The target was cytokinin riboside 5'-monophosphate phosphoribohydrolase from Veillonellaceae.

Target sequence: MTTYKNITVYCGSHFGNDGAFASLAARLGEALGKGGFHMIYGGGTVGLMGLAADAAMAAGGRVTGIIPRVFIEKEQAHRGITELLEVPDMVTRKQTLIESGDAFIVLPGGIGTLEELADTFSHYRIYAAPGSRPPILIANIDGIYDPLKVLFQNWLALGFIEKEDLSSIHFCSSLEEIMKILEK

Starting minibinder sequence: MTPAERRATRFRRNLVRLFIAIREMSDRLKAKGKTDTDAYRRAEDLLGRALELIQSGVTNAPLRKEIFAAWKATAQEVGDPDADDEDPKD

Folding the sequences together gives this model.
Amino acid sequence: MTTYKNITVYCGSHFGNDGAFASLAARLGEALGKGGFHMIYGGGTVGLMGLAADAAMAAGGRVTGIIPRVFIEKEQAHRGITELLEVPDMVTRKQTLIESGDAFIVLPGGIGTLEELADTFSHYRIYAAPGSRPPILIANIDGIYDPLKVLFQNWLALGFIEKEDLSSIHFCSSLEEIMKILEK
Amino acid sequence: MTPAERRATRFRRNLVRLFIAIREMSDRLKAKGKTDTDAYRRAEDLLGRALELIQSGVTNAPLRKEIFAAWKATAQEVGDPDADDEDPKD
């Protein structure tokens, strides 16, 4: 029995330089597909995002991609997934990604991934009571998000966020930790 | 999708499955304390080669088949549970 069905995945359009990132992305995609979760993501074939989507499809999962027209060539839109939704702009893409998800996974990535995390975090701080906020699961593999964790703790200590703001934020060090939360 | 797009999609799925199989074999060898073996070194080499092919974005069926055959030979050598998996068509 799972509470979560629609899983929005944020991740890099590049692979990074640590093979553990690719291993995690592939294993996560496979786990979501095998687990009957609906993966929702940015809709590209590039980098870690494409790898996760391919793994989910290879496992028989449902995958929906949300891609703005301006990025069809740049992210090489993934037409081999279950559904590809072309949206007019990045504002619509970000809103659709947030609104589609029951839970959120943040894989390794750069500034665009951080932006998506921050948008999601900020959205639910504004529009949802603490007990109603979906989990945001941050895949902190090989310490890639250790600085972000420190920043959030500093914000808490300095009074810029409250303890309950962090209650839905989970820094996970393994796929096992991620799946344990999703399968509750 | 066009026929070329279908072929590329099948190739990527088959390559990702192979990448996962190699990683799992490597992990199983590590869990058994077999990291100081030729089989483990071959598994890690194949993992790197599969990842490079993924990263290239190039549909290279001959190379994927070469990596699969080498993985299968190693998997059979070490008695890996996935050793009997068939090579899917691209």

All structures, and all verdicts on whether a change strengthened, weakened or maintained binding, were computed rather than measured.

## Variant 1: R12Y and D27L

The first variant made two changes in the binder's first helix, R12Y and D27L. R12 had formed a salt bridge with target D54, while D27 had only grazed target R27. With both changes, the complex was predicted to form far less readily.

No reliable bound structure emerged, so there were no new contacts to inspect. Replacing two charged side chains with hydrophobic ones may have suited this polar surface poorly, but neither change could be blamed alone. The starting design remained the parent sequence.

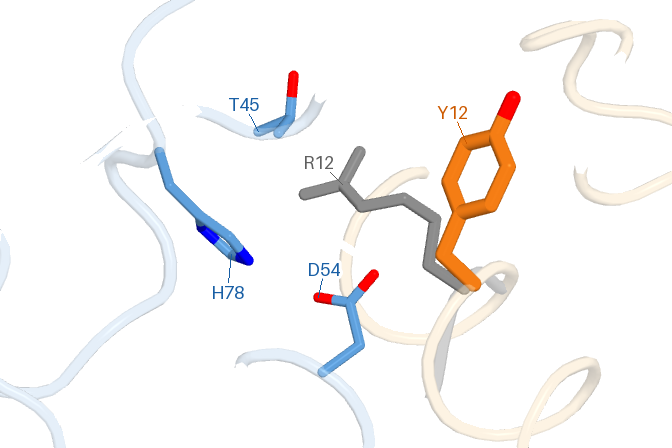
R12Y overlaid on the parent's pose, with the old side chain in gray, the new one in orange and target T45, D54 and H78 in blue. These views use one predicted model apiece and draw its polar contacts as dashes; the text follows the consensus of the predictions, so the two can differ.

## Variant 2: I20V

I20V shortened a first-helix side chain that lay against target A26 and E30. In a word, the predicted effect was neutral.

Valine kept the contact with A26 but no longer reached E30, and binder R12 lost its packing against target D54. The smaller hydrophobic group apparently sufficed, though the parent sequence kept isoleucine.

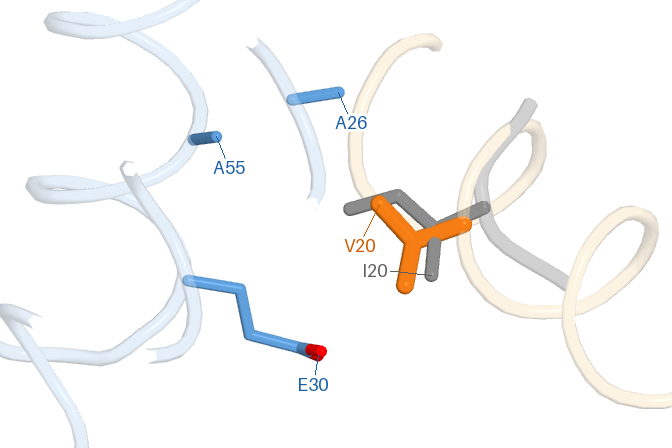
I20V beside target A26, E30 and A55.

## Variant 3: R23S

R23S replaced a first-helix arginine that rested against target S23. When this change went into the binder, predicted affinity rose sharply.

The new serine hydrogen-bonded to target S23, and binder L51 gained contact with target F15. A short polar side chain probably fitted better here than a long, positive one near target R27. R23S was carried into the parent sequence.

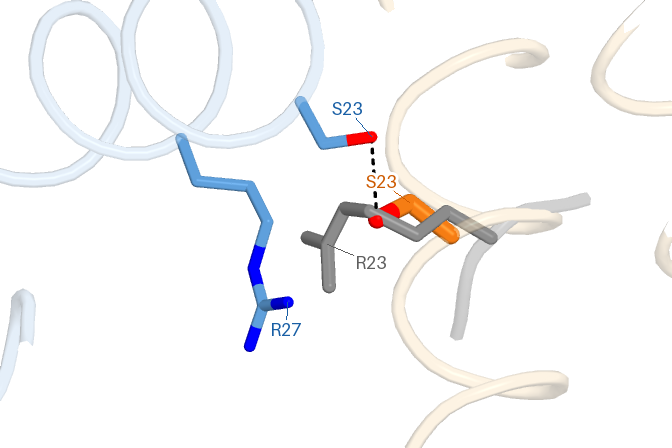
R23S beside target S23 and R27.

## Variant 4: V16A and A21R

V16A and A21R both altered the first helix. V16 had packed against target L51, D54 and A55, whereas A21 had no consistent partner. The computed read on the pair was a probable gain in affinity.

A16 still touched target D54 and A55, and R21 formed a salt bridge with target E30, despite the like charge of target K34 nearby. Binder M1 gained contacts with target R79 and G80, as did T9 with G80, while binder L51 left target F15. The new charge pair or a closer fit around alanine could explain the gain, but their effects were not separated. Both joined the parent sequence.

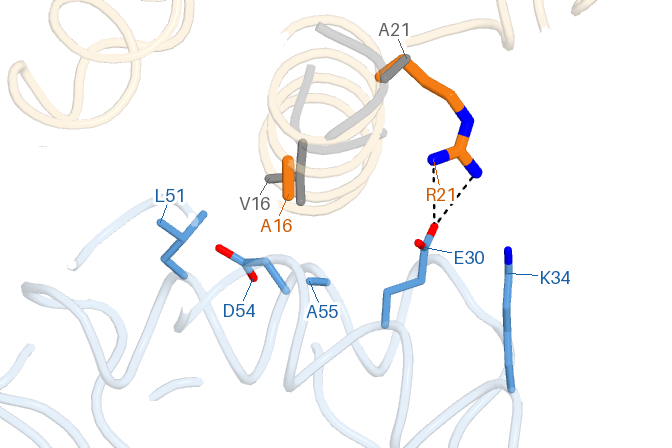
V16A and A21R with target E30, K34, L51, D54 and A55.

## Variant 5: E24Y

E24Y removed a first-helix negative charge that sat close to another, target E30. The resulting complex was expected to form about as readily as the parent's.

Tyrosine lay against target R27. Neither this contact nor relief from repulsion seemed to count for much, and the change was not kept.

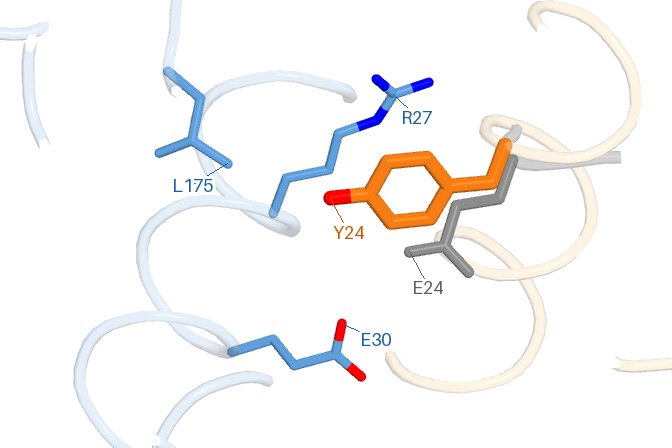
E24Y with target R27, E30 and L175.

## Variant 6: Q55K

In the binder's second helix, Q55K replaced a glutamine that leaned on target F15. The prediction came down to one word: neutral.

Lysine leaned on the same ring, suggesting that either residue's carbon chain could supply the contact. The parent sequence kept Q55.

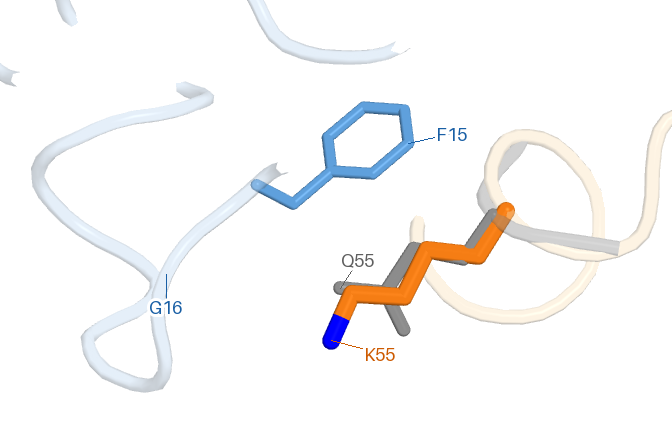
Q55K beside target F15 and G16.

## Variant 7: R12N

R12N removed the arginine that packed against target D54 and paired with its charge. With asparagine in place, modelled affinity held.

N12 scarcely reached D54, so the salt bridge appeared dispensable, and its loss alone was unlikely to explain variant 1. The change was not adopted.

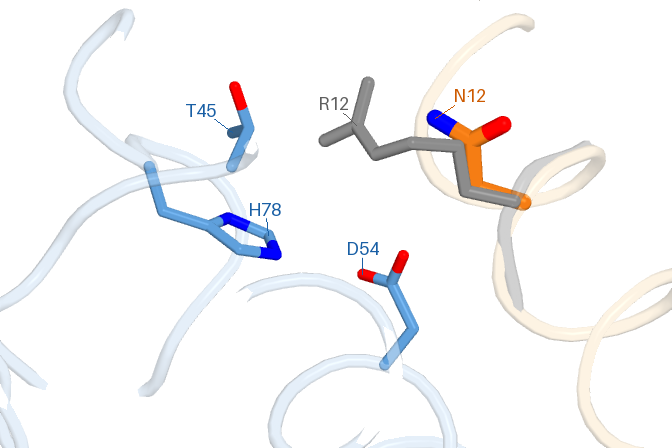
R12N with target T45, D54 and H78.

## Variant 8: R17T and E24Y

This variant combined R17T with E24Y in the first helix. In the parent, R17 only brushed target A58, and E24 sat near target E30. The computed verdict was probably no real difference.

T17 also just brushed A58, and Y24 again lay against target R27. Position 17 seemed to have little contact to lose. Neither change was retained.

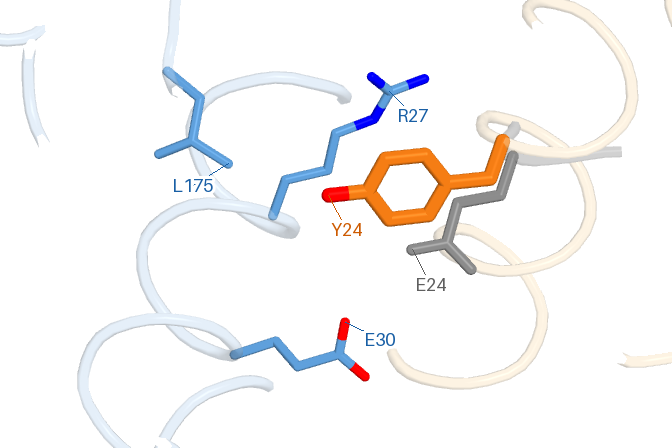
E24Y with target R27, E30 and L175.

## Variant 9: T9S and D27Y

T9S and D27Y lay toward opposite ends of the first helix. T9 had packed against target G80, and D27 by now formed a salt bridge with target R27. With these changes, the complex was predicted to form less readily.

S9 only skimmed target H78 and G80, Y27 found no stable partner, and binder S23 lost its hydrogen bonds to target R27. Disrupting the polar network around that arginine was a plausible cause, although T9S may have contributed. The parent sequence stood.

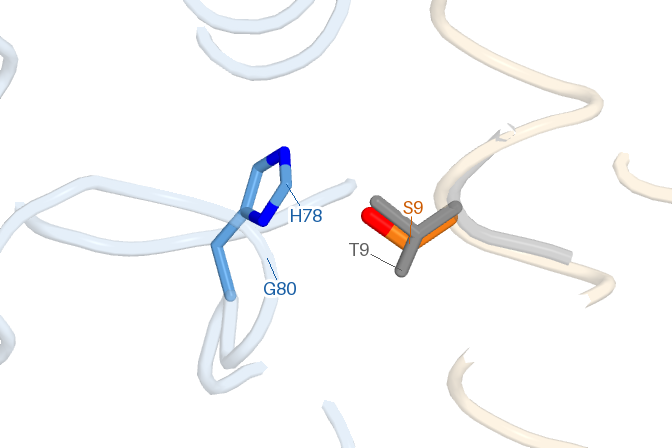
T9S beside target H78 and G80.

## Variant 10: R13F

R13F replaced a first-helix arginine that packed against target M57 and A58 and hydrogen-bonded to the backbone of target G80. Neutral best summed up the prediction.

The ring touched target D54, M57, A58 and H78. Binder R12 gained packing and a hydrogen bond at target T45, while binder T9 lost target G80. The new contacts may simply have offset the lost ones, and R13 stayed.

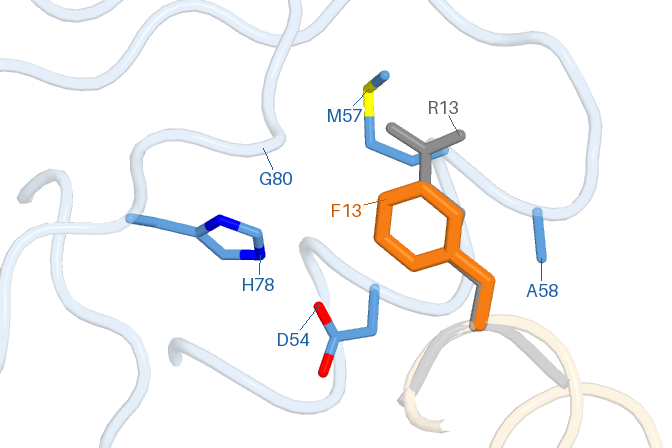
R13F among target D54, M57, A58, H78 and G80.

## Variant 11: Q55K and K65R

Q55K was paired here with K65R in the third helix. Q55 had touched target F15, while K65 had no lasting contact. When both went in, predicted affinity stayed about level.

K55 kept the F15 contact and R65 remained unengaged, which likely explained the similar result. Neither was carried forward.

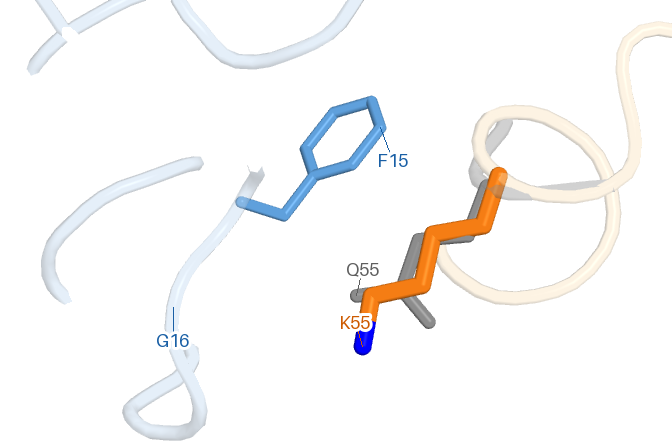
Q55K with target F15 and G16.

## Variant 12: Q55M

Q55M put a hydrophobic side chain in place of the glutamine against target F15. The modelled reading was that it probably made little difference.

Methionine packed against F15 just as glutamine and lysine had, suggesting that this contact was indifferent to polarity. The parent sequence was unchanged.

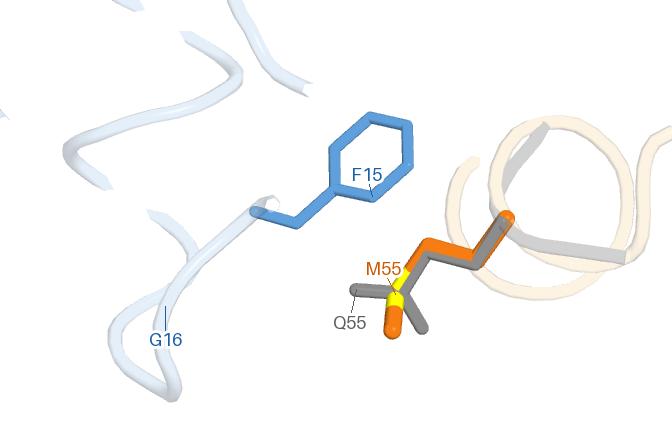
Q55M beside target F15 and G16.

## Variant 13: F19D

F19D replaced a first-helix ring that covered target A22, S23 and A26. This complex was expected to form far less readily.

Aspartate made only glancing contact with those residues. Binder S23 lost its hydrogen bond to target S23, although binder L51 picked up target G19. A short, charged group was probably a poor substitute for a broad nonpolar face against two alanines. F19 was retained.

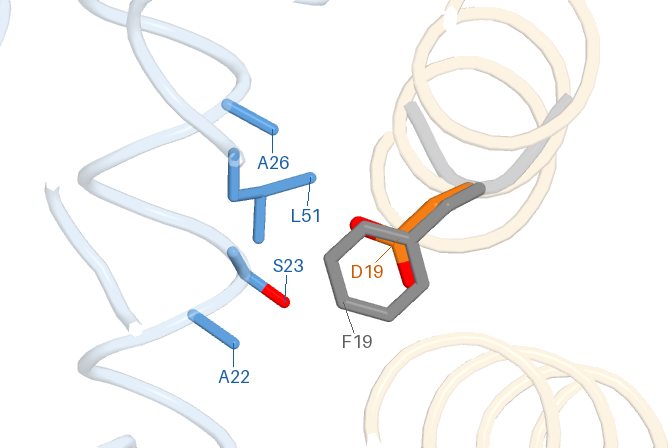
F19D with target A22, S23, A26 and L51.

## Variant 14: R17M and E24I

R17M and E24I made two charged positions hydrophobic. R17 had lightly touched target A58, and E24 had been near target E30. In a word, the prediction was worse.

M17 had no steady partner, and I24 hardly reached target R27. The contacts did not explain the decline well, since both positions had tolerated other changes. The pair was dropped.

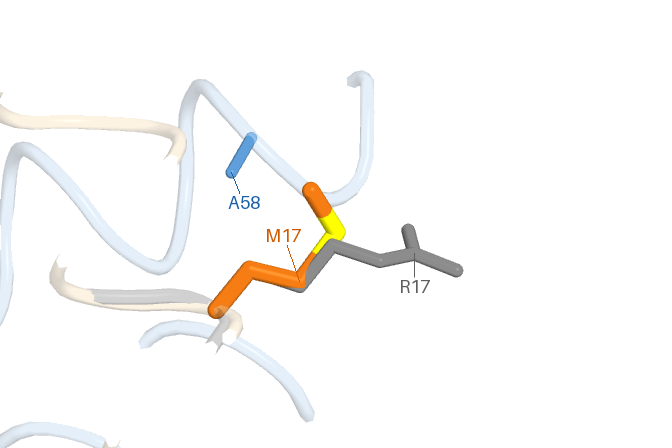
R17M near target A58.

## Variant 15: S23D

S23D altered the binder serine that now hydrogen-bonded to target S23 and R27. With aspartate introduced, computed affinity held steady.

D23 kept the hydrogen bond to target S23 and the backbone hydrogen bond to R27, and it packed against R27 and formed a salt bridge with it. Either short polar residue seemed to fit, and the parent sequence kept serine.

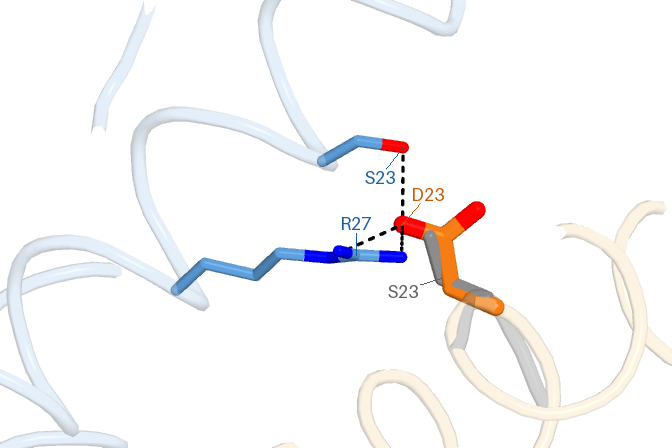
S23D beside target S23 and R27.

## Variant 16: R12K and F19I

R12K and F19I changed the arginine paired with target D54 and the ring covering target A22, S23 and A26. The computed read was a probable loss of affinity.

K12 only grazed target T45 and D54, as I19 did target A26 and L51. Binder M1 and T9 lost target G80, and binder I54 lost target L51. Given the results for R12N and F19D, removing the ring was the likelier cause, though F19I was not tested alone. Neither change was kept.

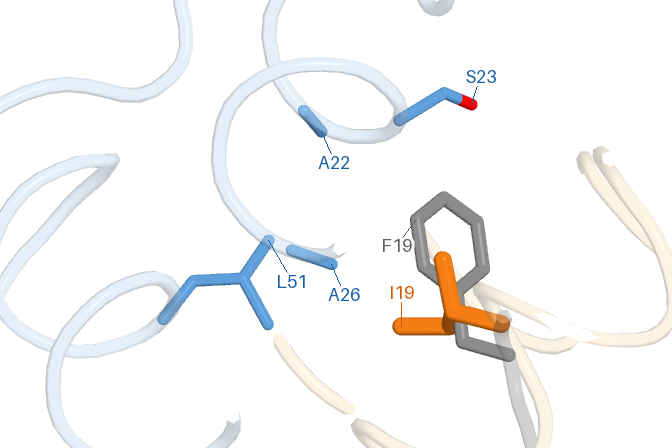
F19I with target A22, S23, A26 and L51.

## What the predictions favored

The best design was variant 4, carrying V16A, A21R and R23S. It was predicted to bind far better than the start, with a confidently modelled interface.

Final sequence: MTPAERRATRFRRNLARLFIRISEMSDRLKAKGKTDTDAYRRAEDLLGRALELIQSGVTNAPLRKEIFAAWKATAQEVGDPDADDEDPKD

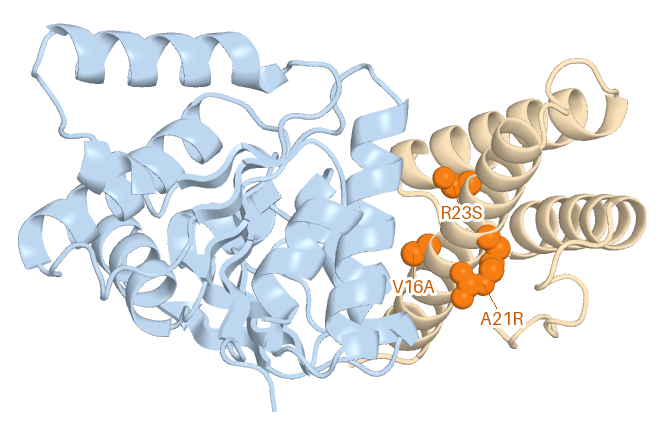
The final complex, with the target in pale blue, the binder in pale orange and the side chains that differ from the start as orange spheres.

The predictions favored a first helix with phenylalanine at position 19 over target A22, S23 and A26, isoleucine or valine at 20, and a short polar residue at 23 facing target S23 and R27. Alanine at 16 and arginine at 21, which paired with target E30, were favored together. Aspartate at 27 appeared useful opposite target R27, although it was never changed alone. From the second helix, I54 supplied hydrophobic contact with target F15 and L51.

Binder positions 12, 13, 24 and 55 each accepted quite different side chains without predicted gain, so an added contact did not guarantee improvement. The clearest things to avoid were aspartate at 19 and arginine at 23. Paired changes also cautioned against isoleucine at 19, bulky uncharged residues at 27, and methionine at 17 combined with isoleucine at 24.